Mutating an antibody against a bacterial cupin

The target is a bacterial cupin: MSGQLGAFRNEYLVTTLRFTESWAGWEQHPQGEEIVCLLSGHVTLIQERDGSEVRTELTRTGEFAVNPLGTWHTADVHCESLVLFITAGEGTQTRPR

The starting antibody Fv, numbered sequentially along each chain, is: VH: QVQLVQSGSEVKKPGASVTVSCKASGYTFPNYYIHWVRQAPGQGLEWIGWISIYYGFTNYGQKFEDRVSMTRETSISTAYMELRSLRSDDTAVYYCLTRIINEDSYSDYWGQGTLVTVSS VL: DIQMTQSPSTLSASVGDRVTITCRASQTINSYLAWYQQKPGKAPNILIYKASNLANGVPARFSGGGSGTEFTLTISGLQPDDFATYYCQQLYSDTSTFGQGTKVEIK

The two are predicted to dock like this:
Amino acid sequence: MSGQLGAFRNEYLVTTLRFTESWAGWEQHPQGEEIVCLLSGHVTLIQERDGSEVRTELTRTGEFAVNPLGTWHTADVHCESLVLFITAGEGTQTRPR
Amino acid sequence: QVQLVQSGSEVKKPGASVTVSCKASGYTFPNYYIHWVRQAPGQGLEWIGWISIYYGFTNYGQKFEDRVSMTRETSISTAYMELRSLRSDDTAVYYCLTRIINEDSYSDYWGQGTLVTVSS
Amino acid sequence: DIQMTQSPSTLSASVGDRVTITCRASQTINSYLAWYQQKPGKAPNILIYKASNLANGVPARFSGGGSGTEFTLTISGLQPDDFATYYCQQLYSDTSTFGQGTKVEIK
Repeated sequence: MSGQLGAFRNEYLVTTLRFTESWAGWEQHPQGEEIVCLLSGHVTLIQERDGSEVRTELTRTGEFAVNPLGTWHTADVHCESLVLFITAGEGTQTRPR
Repeated sequence: QVQLVQSGSEVKKPGASVTVSCKASGYTFPNYYIHWVRQAPGQGLEWIGWISIYYGFTNYGQKFEDRVSMTRETSISTAYMELRSLRSDDTAVYYCLTRIINEDSYSDYWGQGTLVTVSS
Repeated sequence: DIQMTQSPSTLSASVGDRVTITCRASQTINSYLAWYQQKPGKAPNILIYKASNLANGVPARFSGGGSGTEFTLTISGLQPDDFATYYCQQLYSDTSTFGQGTKVEIK
């Protein structure tokens, strides 16, 4: 989101996004946990925890994972996938993989 | 076929600004970052910064933070790097690059480089 | 910015030699390190990512190791095509940095 939209304060973003390619970057959400729920497709969620990468496979509709507070995460996308996010979006940061 | 094509060489005087463009093709441009790297004659590689094309977020090396701006125009798949207040030690070849990542694979694609010469 | 220090600066070797280049980070970068090869007049090519993984199309004679602050690039059985300059790059922090480079020359 560009600076034109401003910062979301004390709000949760609920959004559905379609992916056809693995993510090029990491994200983190400093204001709360994020729910990542697969609606269709196949995604591997990758989280940086304690200096290593933790991988969670999402392969069935309704499967979800939680990105803990402030956890850098990214995703490998194995086929066209539809993903529901519930995110405390204030202060979200990104960096390249 | 992924390709990054940069604008042509530039000759500038000290104190001027230069803008280098980087036109991308062969991949989904908004989904990736563009990094900028330079190399002075006979010297090593120096990272300048990156731009997240989708978000428009940028991050610059400390040395460049006050003088560099990175932008993009998504509709024409082009990234831009402006370096201001040029001095002779800014003479270098400037590269743009992107990284395309899949599961356990990692591919770099570099532009051809743009020589910027700063002389008094 | 995290400082990356390579050694040696220059290395003379013969075809068939095993060579090792070292890269040290000023603070931990976990395993977020890449190695690049560059030949004169050309852009660099990635060899290794995440410290030890070969990039696409890179010959198996190249290998990477290390984690934290100390990393190595090893070429086992040096070939004529391997005489080039090699750079490490940390990809851990928001502001990436390169090592100063190691030139591998024919003896």

All structures and binding effects here are computed, not measured, and may be mistaken.

How does binding shift, if at all, with Y to F at heavy-chain position 33? It is predicted to shift upward. The tyrosine lies against target A24, G25, R95 and P96 and hydrogen-bonds to the R95 backbone. Phenylalanine gives up that bond, keeps the packing and adds target T94, suggesting that the ring matters more than its hydroxyl. This mutant becomes the incumbent.

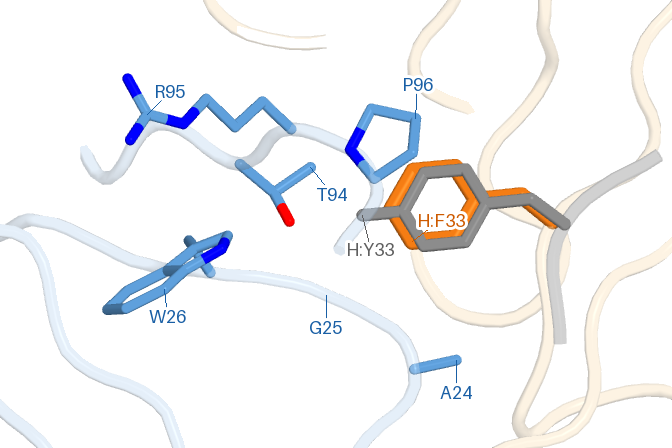
Heavy-chain Y to F at position 33 beside target A24, G25 and T94 to P96, with the old side chain gray, the new one orange and target residues blue. Here and below, any dashes link polar atoms that lie close in one sampled model; the text follows the consensus of the predictions, so the two can differ.

Compare the incumbent with a heavy-chain mutant carrying S to D at position 52, F to M at 57 and N to D at 102: which binds more tightly? The incumbent, by a wide predicted margin. In it, heavy-chain F57 rests on target T94, while S52 and N102 only graze target T94 and S22, respectively. The mutant cannot be placed reliably, so we cannot separate the lost ring from the added charges.

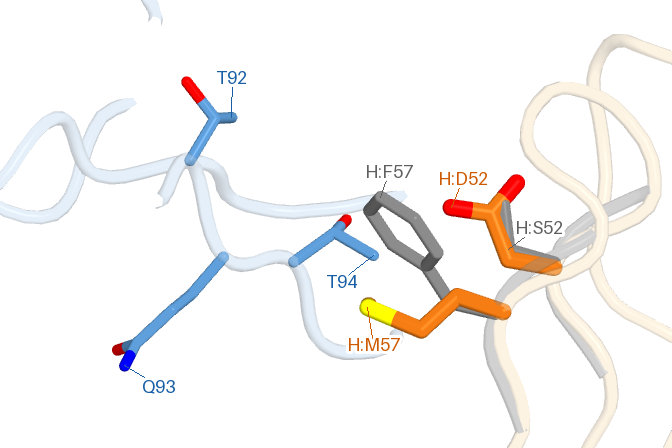
Heavy-chain F to M at position 57 and S to D at 52, overlaid on the earlier pose near target T92 to T94.

Does S to K at heavy-chain position 52, alone, give tighter binding than the incumbent? No, predicted binding is much weaker. The serine hardly reaches target T94, yet lysine leaves no dependable pose. Perhaps this spot tolerates charge of either sign poorly, or lacks room for anything larger.

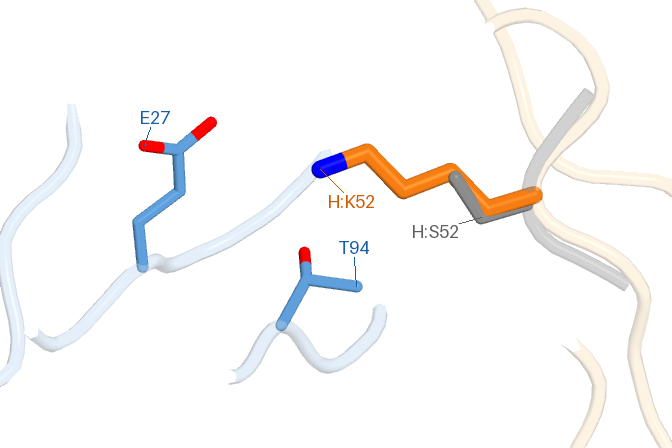
Heavy-chain S to K at position 52, overlaid on the earlier pose near target E27 and T94.

Now take heavy-chain F to R at position 33, Y to P at 55 and N to Y at 102, with light-chain Y to R at 32. Does affinity go up or down? Sharply down, in the prediction. Gone are the heavy-chain F33 ring and the hydrogen bonds from heavy-chain Y55 to target E27 and light-chain Y32 to target E48. Losing three contacting aromatics could explain it, but no credible pose emerges to show which matters.

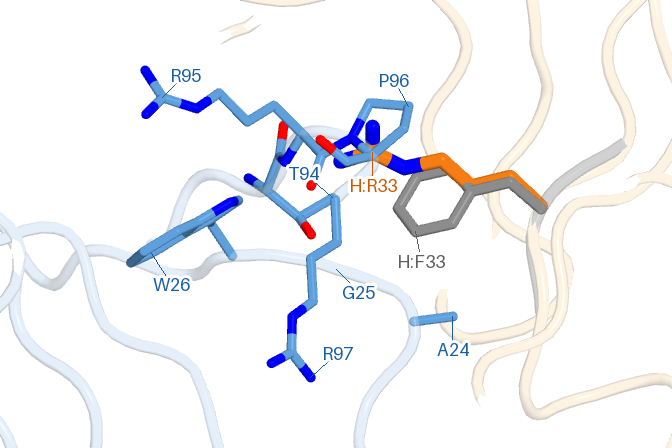
Heavy-chain F to R at position 33, overlaid on the earlier pose among target A24 to W26 and T94 to R97.

Would the antibody lose grip with heavy-chain E to L at position 103, plus light-chain Y to R at 32 and D to M at 94? No, its modelled grip tightens. Heavy-chain L103 trades a hydrogen bond to target H78 for packing on H78 and D76. Light-chain M94 reaches target W72, where aspartate had no lasting contact. Light-chain R32 stays against target W26 and swaps the bond to E48 for one to the P96 backbone, though it nears the like-charged R95. Replacing acids with nonpolar groups beside target rings may help, but no mutation is isolated. All three pass into the new incumbent.

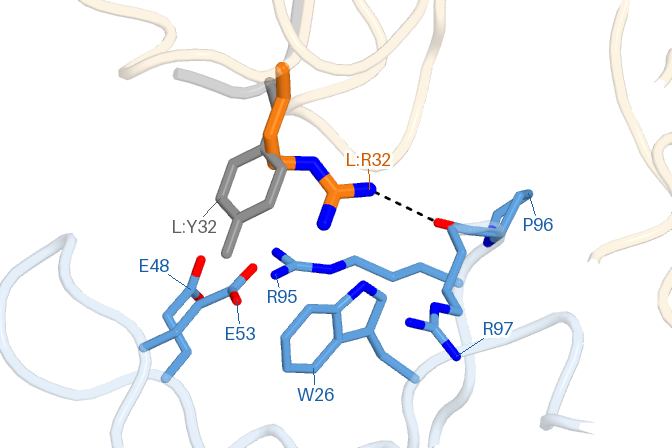
Light-chain Y to R at position 32, with target W26, E48, E53 and R95 to R97.

Does heavy-chain F to L at position 33, with light-chain N to Y at 30 and L to Y at 91, make the association less stable? Yes, the computed complex is far less stable. Light-chain Y30 settles on target D50 and G51, light-chain Y91 on target R97, and heavy-chain D104 and Y106 gain polar contacts with that arginine. But heavy-chain L33 holds only target A24 and P96, releasing G25, T94 and R95. The lost ring plausibly outweighs the gains.

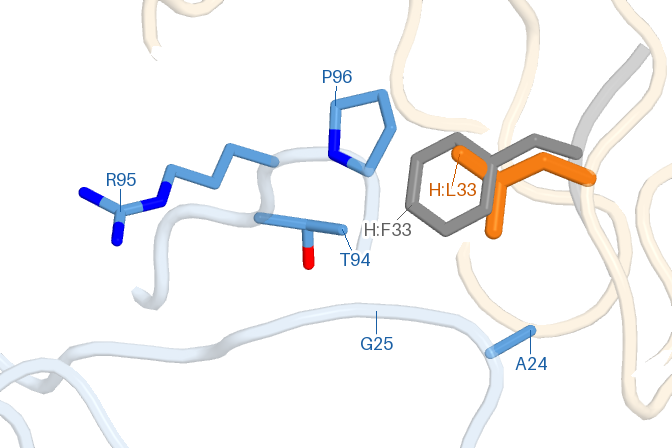
Heavy-chain F to L at position 33, with target A24, G25 and T94 to P96.

Which way does binding move with heavy-chain N to Y at position 31 and Y to H at 32, plus light-chain L to F at 91 and Y to R at 92? Upward, the prediction says. Heavy-chain Y31 lies on target F19 and light-chain F91 on target P96, both replacing residues that made only glancing contact. Heavy-chain H32 keeps target A24 but loses the hydrogen bond to E21, which heavy-chain T28 now engages. Heavy-chain I101 leaves target A24 and forms a backbone bond with S22. Light-chain R92 finds no steady partner, and light-chain K50 loses its salt bridge to target E53. The new ring packing may drive the gain, though credit is shared. This mutant takes over as incumbent.

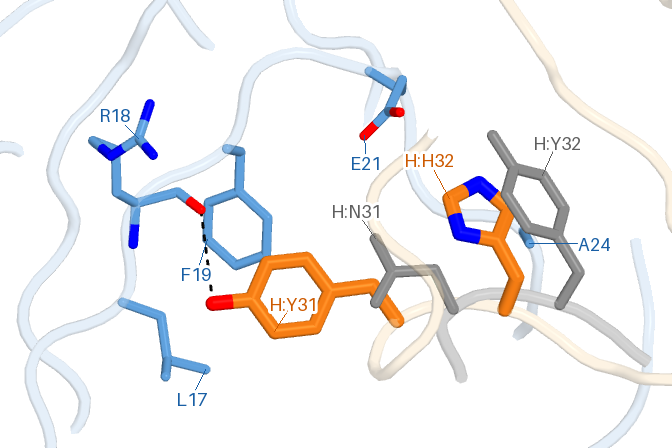
Heavy-chain N to Y at position 31 and Y to H at 32, with target L17 to F19, E21 and A24.

Which holds the target more tightly, the incumbent or the mutant with F to S at heavy-chain position 57? The incumbent is expected to. Its phenylalanine now rests on target T92, whereas serine merely brushes T94. Heavy-chain T28, Y31 and I101 also lose contacts with target E21, F19 and S22, so this ring may help seat the whole antibody.

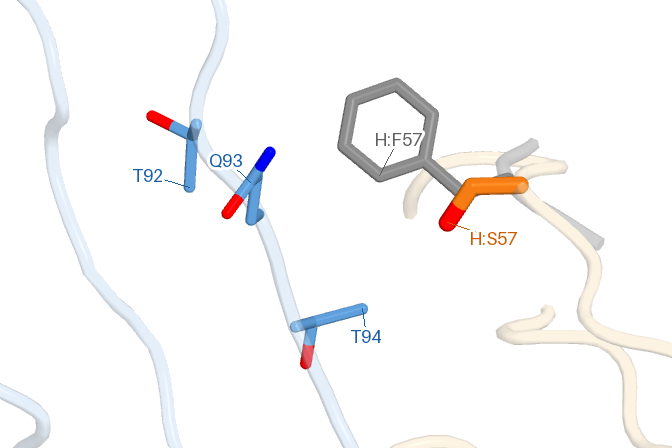
Heavy-chain F to S at position 57, with target T92 to T94.

Does I to G at heavy-chain position 101 tighten binding? No, computed binding is far weaker. Isoleucine packs against target S22 and R97, and its backbone bonds to that of S22. Glycine scarcely meets S22, and heavy-chain Y31 leaves target F19. Glycine could make the same backbone bond, so the side chain probably holds the loop in position.

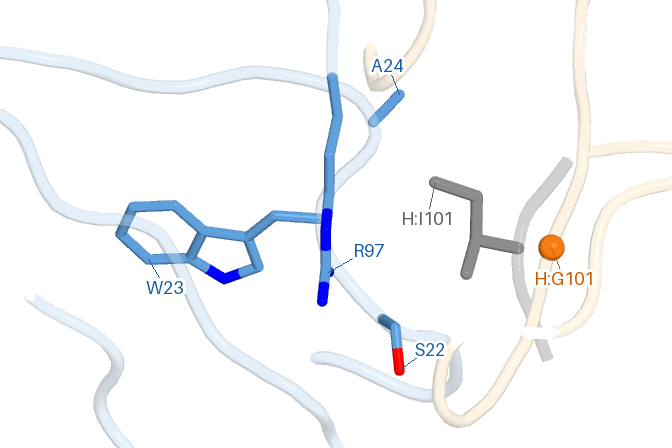
Heavy-chain I to G at position 101, with target S22 to A24 and R97.

Suppose heavy-chain I to G at position 101 comes with heavy-chain L to R at 103 and light-chain S to D at 93: is affinity pushed up or down? Predicted affinity falls steeply. Heavy-chain L103 had covered target H78 and light-chain S93 had skimmed target R95, but no trustworthy pose shows what replaces them. Since the glycine is costly alone, we learn only that its companions fail to rescue it.

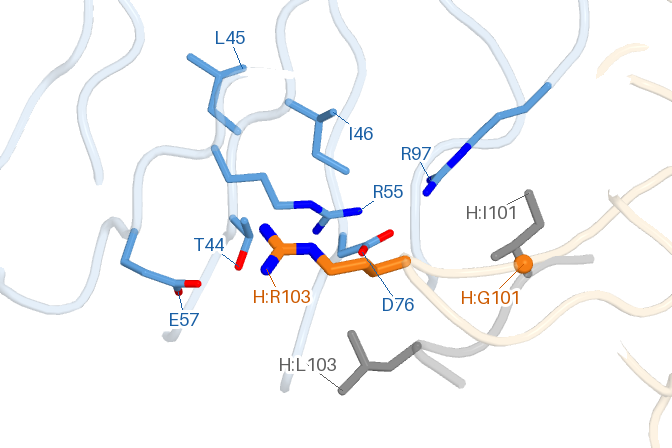
Heavy-chain L to R at position 103 and I to G at 101, overlaid on the earlier pose near target T44 to I46, R55, E57, D76 and R97.

Would the grip loosen with heavy-chain F to S at position 33, Y to D at 55 and Y to L at 106? Yes, greatly, according to the prediction. Heavy-chain Y106 only grazes target R97, but the other two rings together cover target A24, G25, E27, T92 and T94 to P96. The mutant has no clear pose. Small polar groups probably cannot replace that surface, and aspartate may repel target E27.

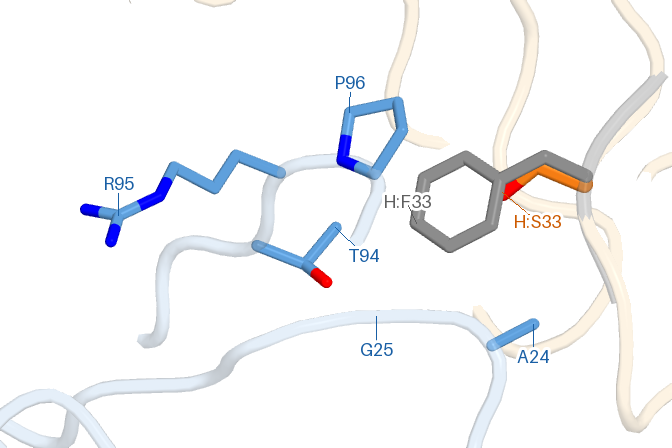
Heavy-chain F to S at position 33, overlaid on the earlier pose beside target A24, G25 and T94 to P96.

Is the association destabilized by heavy-chain Y to W at position 31, W to P at 50 and Y to W at 106? Yes, predicted stability drops greatly. Heavy-chain W31 lies on target L17 instead of F19, and heavy-chain W106 gains packing on target R97. Heavy-chain P50 keeps target P96 but releases T94 and R95. That shrunken contact is a likely cause, though proline could also distort the antibody's backbone.

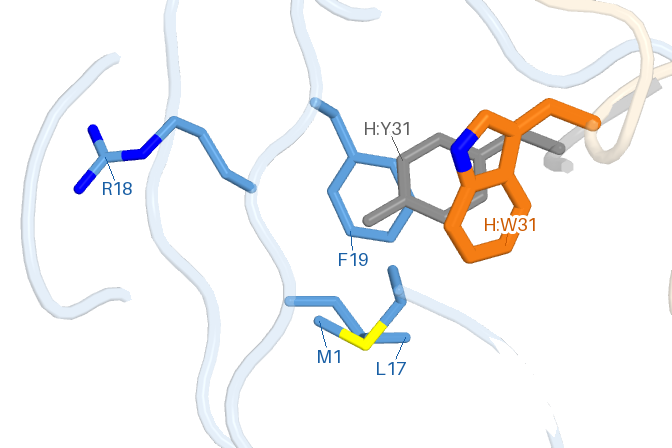
Heavy-chain Y to W at position 31, with target M1 and L17 to F19.

What happens to binding with only F to I at heavy-chain position 33? It is predicted to shift far downward. Of the ring's partners, isoleucine retains just target P96, and the hydrogen bonds to target E21 and S22 vanish too. As the leucine mutant suggested, being hydrophobic seems insufficient here: a flat ring can span target segments that a branched chain does not.

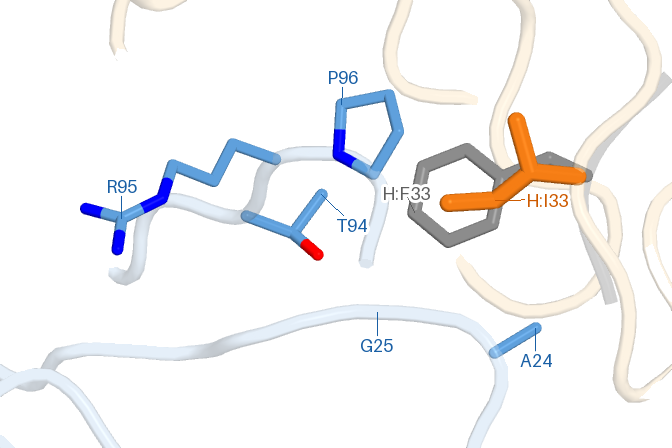
Heavy-chain F to I at position 33, with target A24, G25 and T94 to P96.

Set W to Y at heavy-chain position 50 against the incumbent: which binds more tightly? The prediction favors the incumbent. Tyrosine still lies on target R95 and P96, but exchanges packing on T94 for a hydrogen bond to its backbone. Tryptophan's broader face appears to be worth more than that bond.

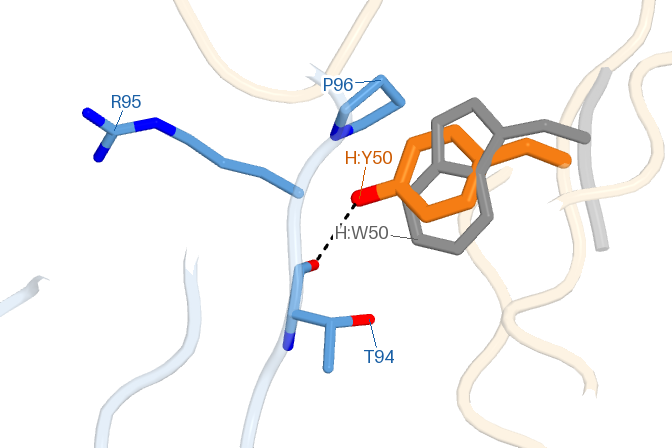
Heavy-chain W to Y at position 50, with target T94 to P96.

Does R to L at light-chain position 32 bind more tightly than the incumbent? No, predicted binding is essentially unchanged, and the incumbent stays. Leucine makes no lasting contact, shedding both the bond to the target P96 backbone and the like-charge approach to R95, while heavy-chain Y106 gains a bond to the target R97 backbone. These effects may cancel; either way, the arginine looks dispensable.

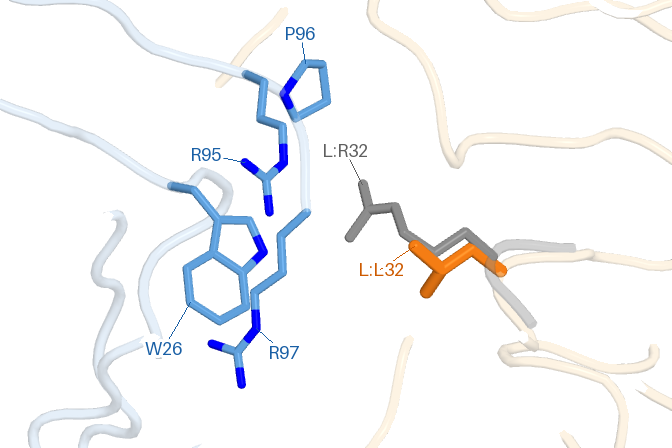
Light-chain R to L at position 32, with target W26 and R95 to R97.

The best design, predicted to bind far better than the start, thus carries heavy-chain Y31, H32, F33 and L103 and light-chain R32, F91, R92 and M94: VH: QVQLVQSGSEVKKPGASVTVSCKASGYTFPYHFIHWVRQAPGQGLEWIGWISIYYGFTNYGQKFEDRVSMTRETSISTAYMELRSLRSDDTAVYYCLTRIINLDSYSDYWGQGTLVTVSS VL: DIQMTQSPSTLSASVGDRVTITCRASQTINSRLAWYQQKPGKAPNILIYKASNLANGVPARFSGGGSGTEFTLTISGLQPDDFATYYCQQFRSMTSTFGQGTKVEIK

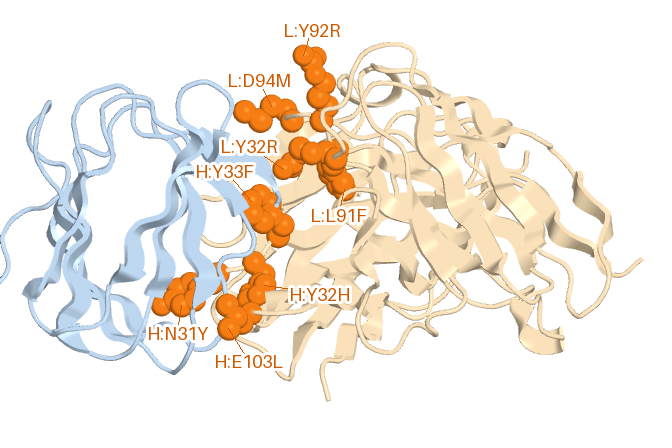
The final complex, with the target pale blue, the antibody pale orange and side chains that differ from the start as orange spheres.

So what does this cupin want? The predictions favor aromatic cover over target T92 to P96 and neighboring A24 and G25: on the heavy chain, phenylalanine at 33, tryptophan at 50 and a ring at 57. They also favor isoleucine at heavy-chain 101, against target S22 and R97, and a small neutral residue at heavy-chain 52.

Support is less direct for heavy-chain Y55 at target E27, Y31 at target F19 and L103 at target H78, and for light-chain F91 at target P96 and M94 at target W72, since these positions changed only in groups. Light-chain 32 accepts arginine or leucine. The predictions argue against shrinking the central rings, putting lysine at heavy-chain 52 or glycine at 101, and giving up broad packing for an extra hydrogen bond.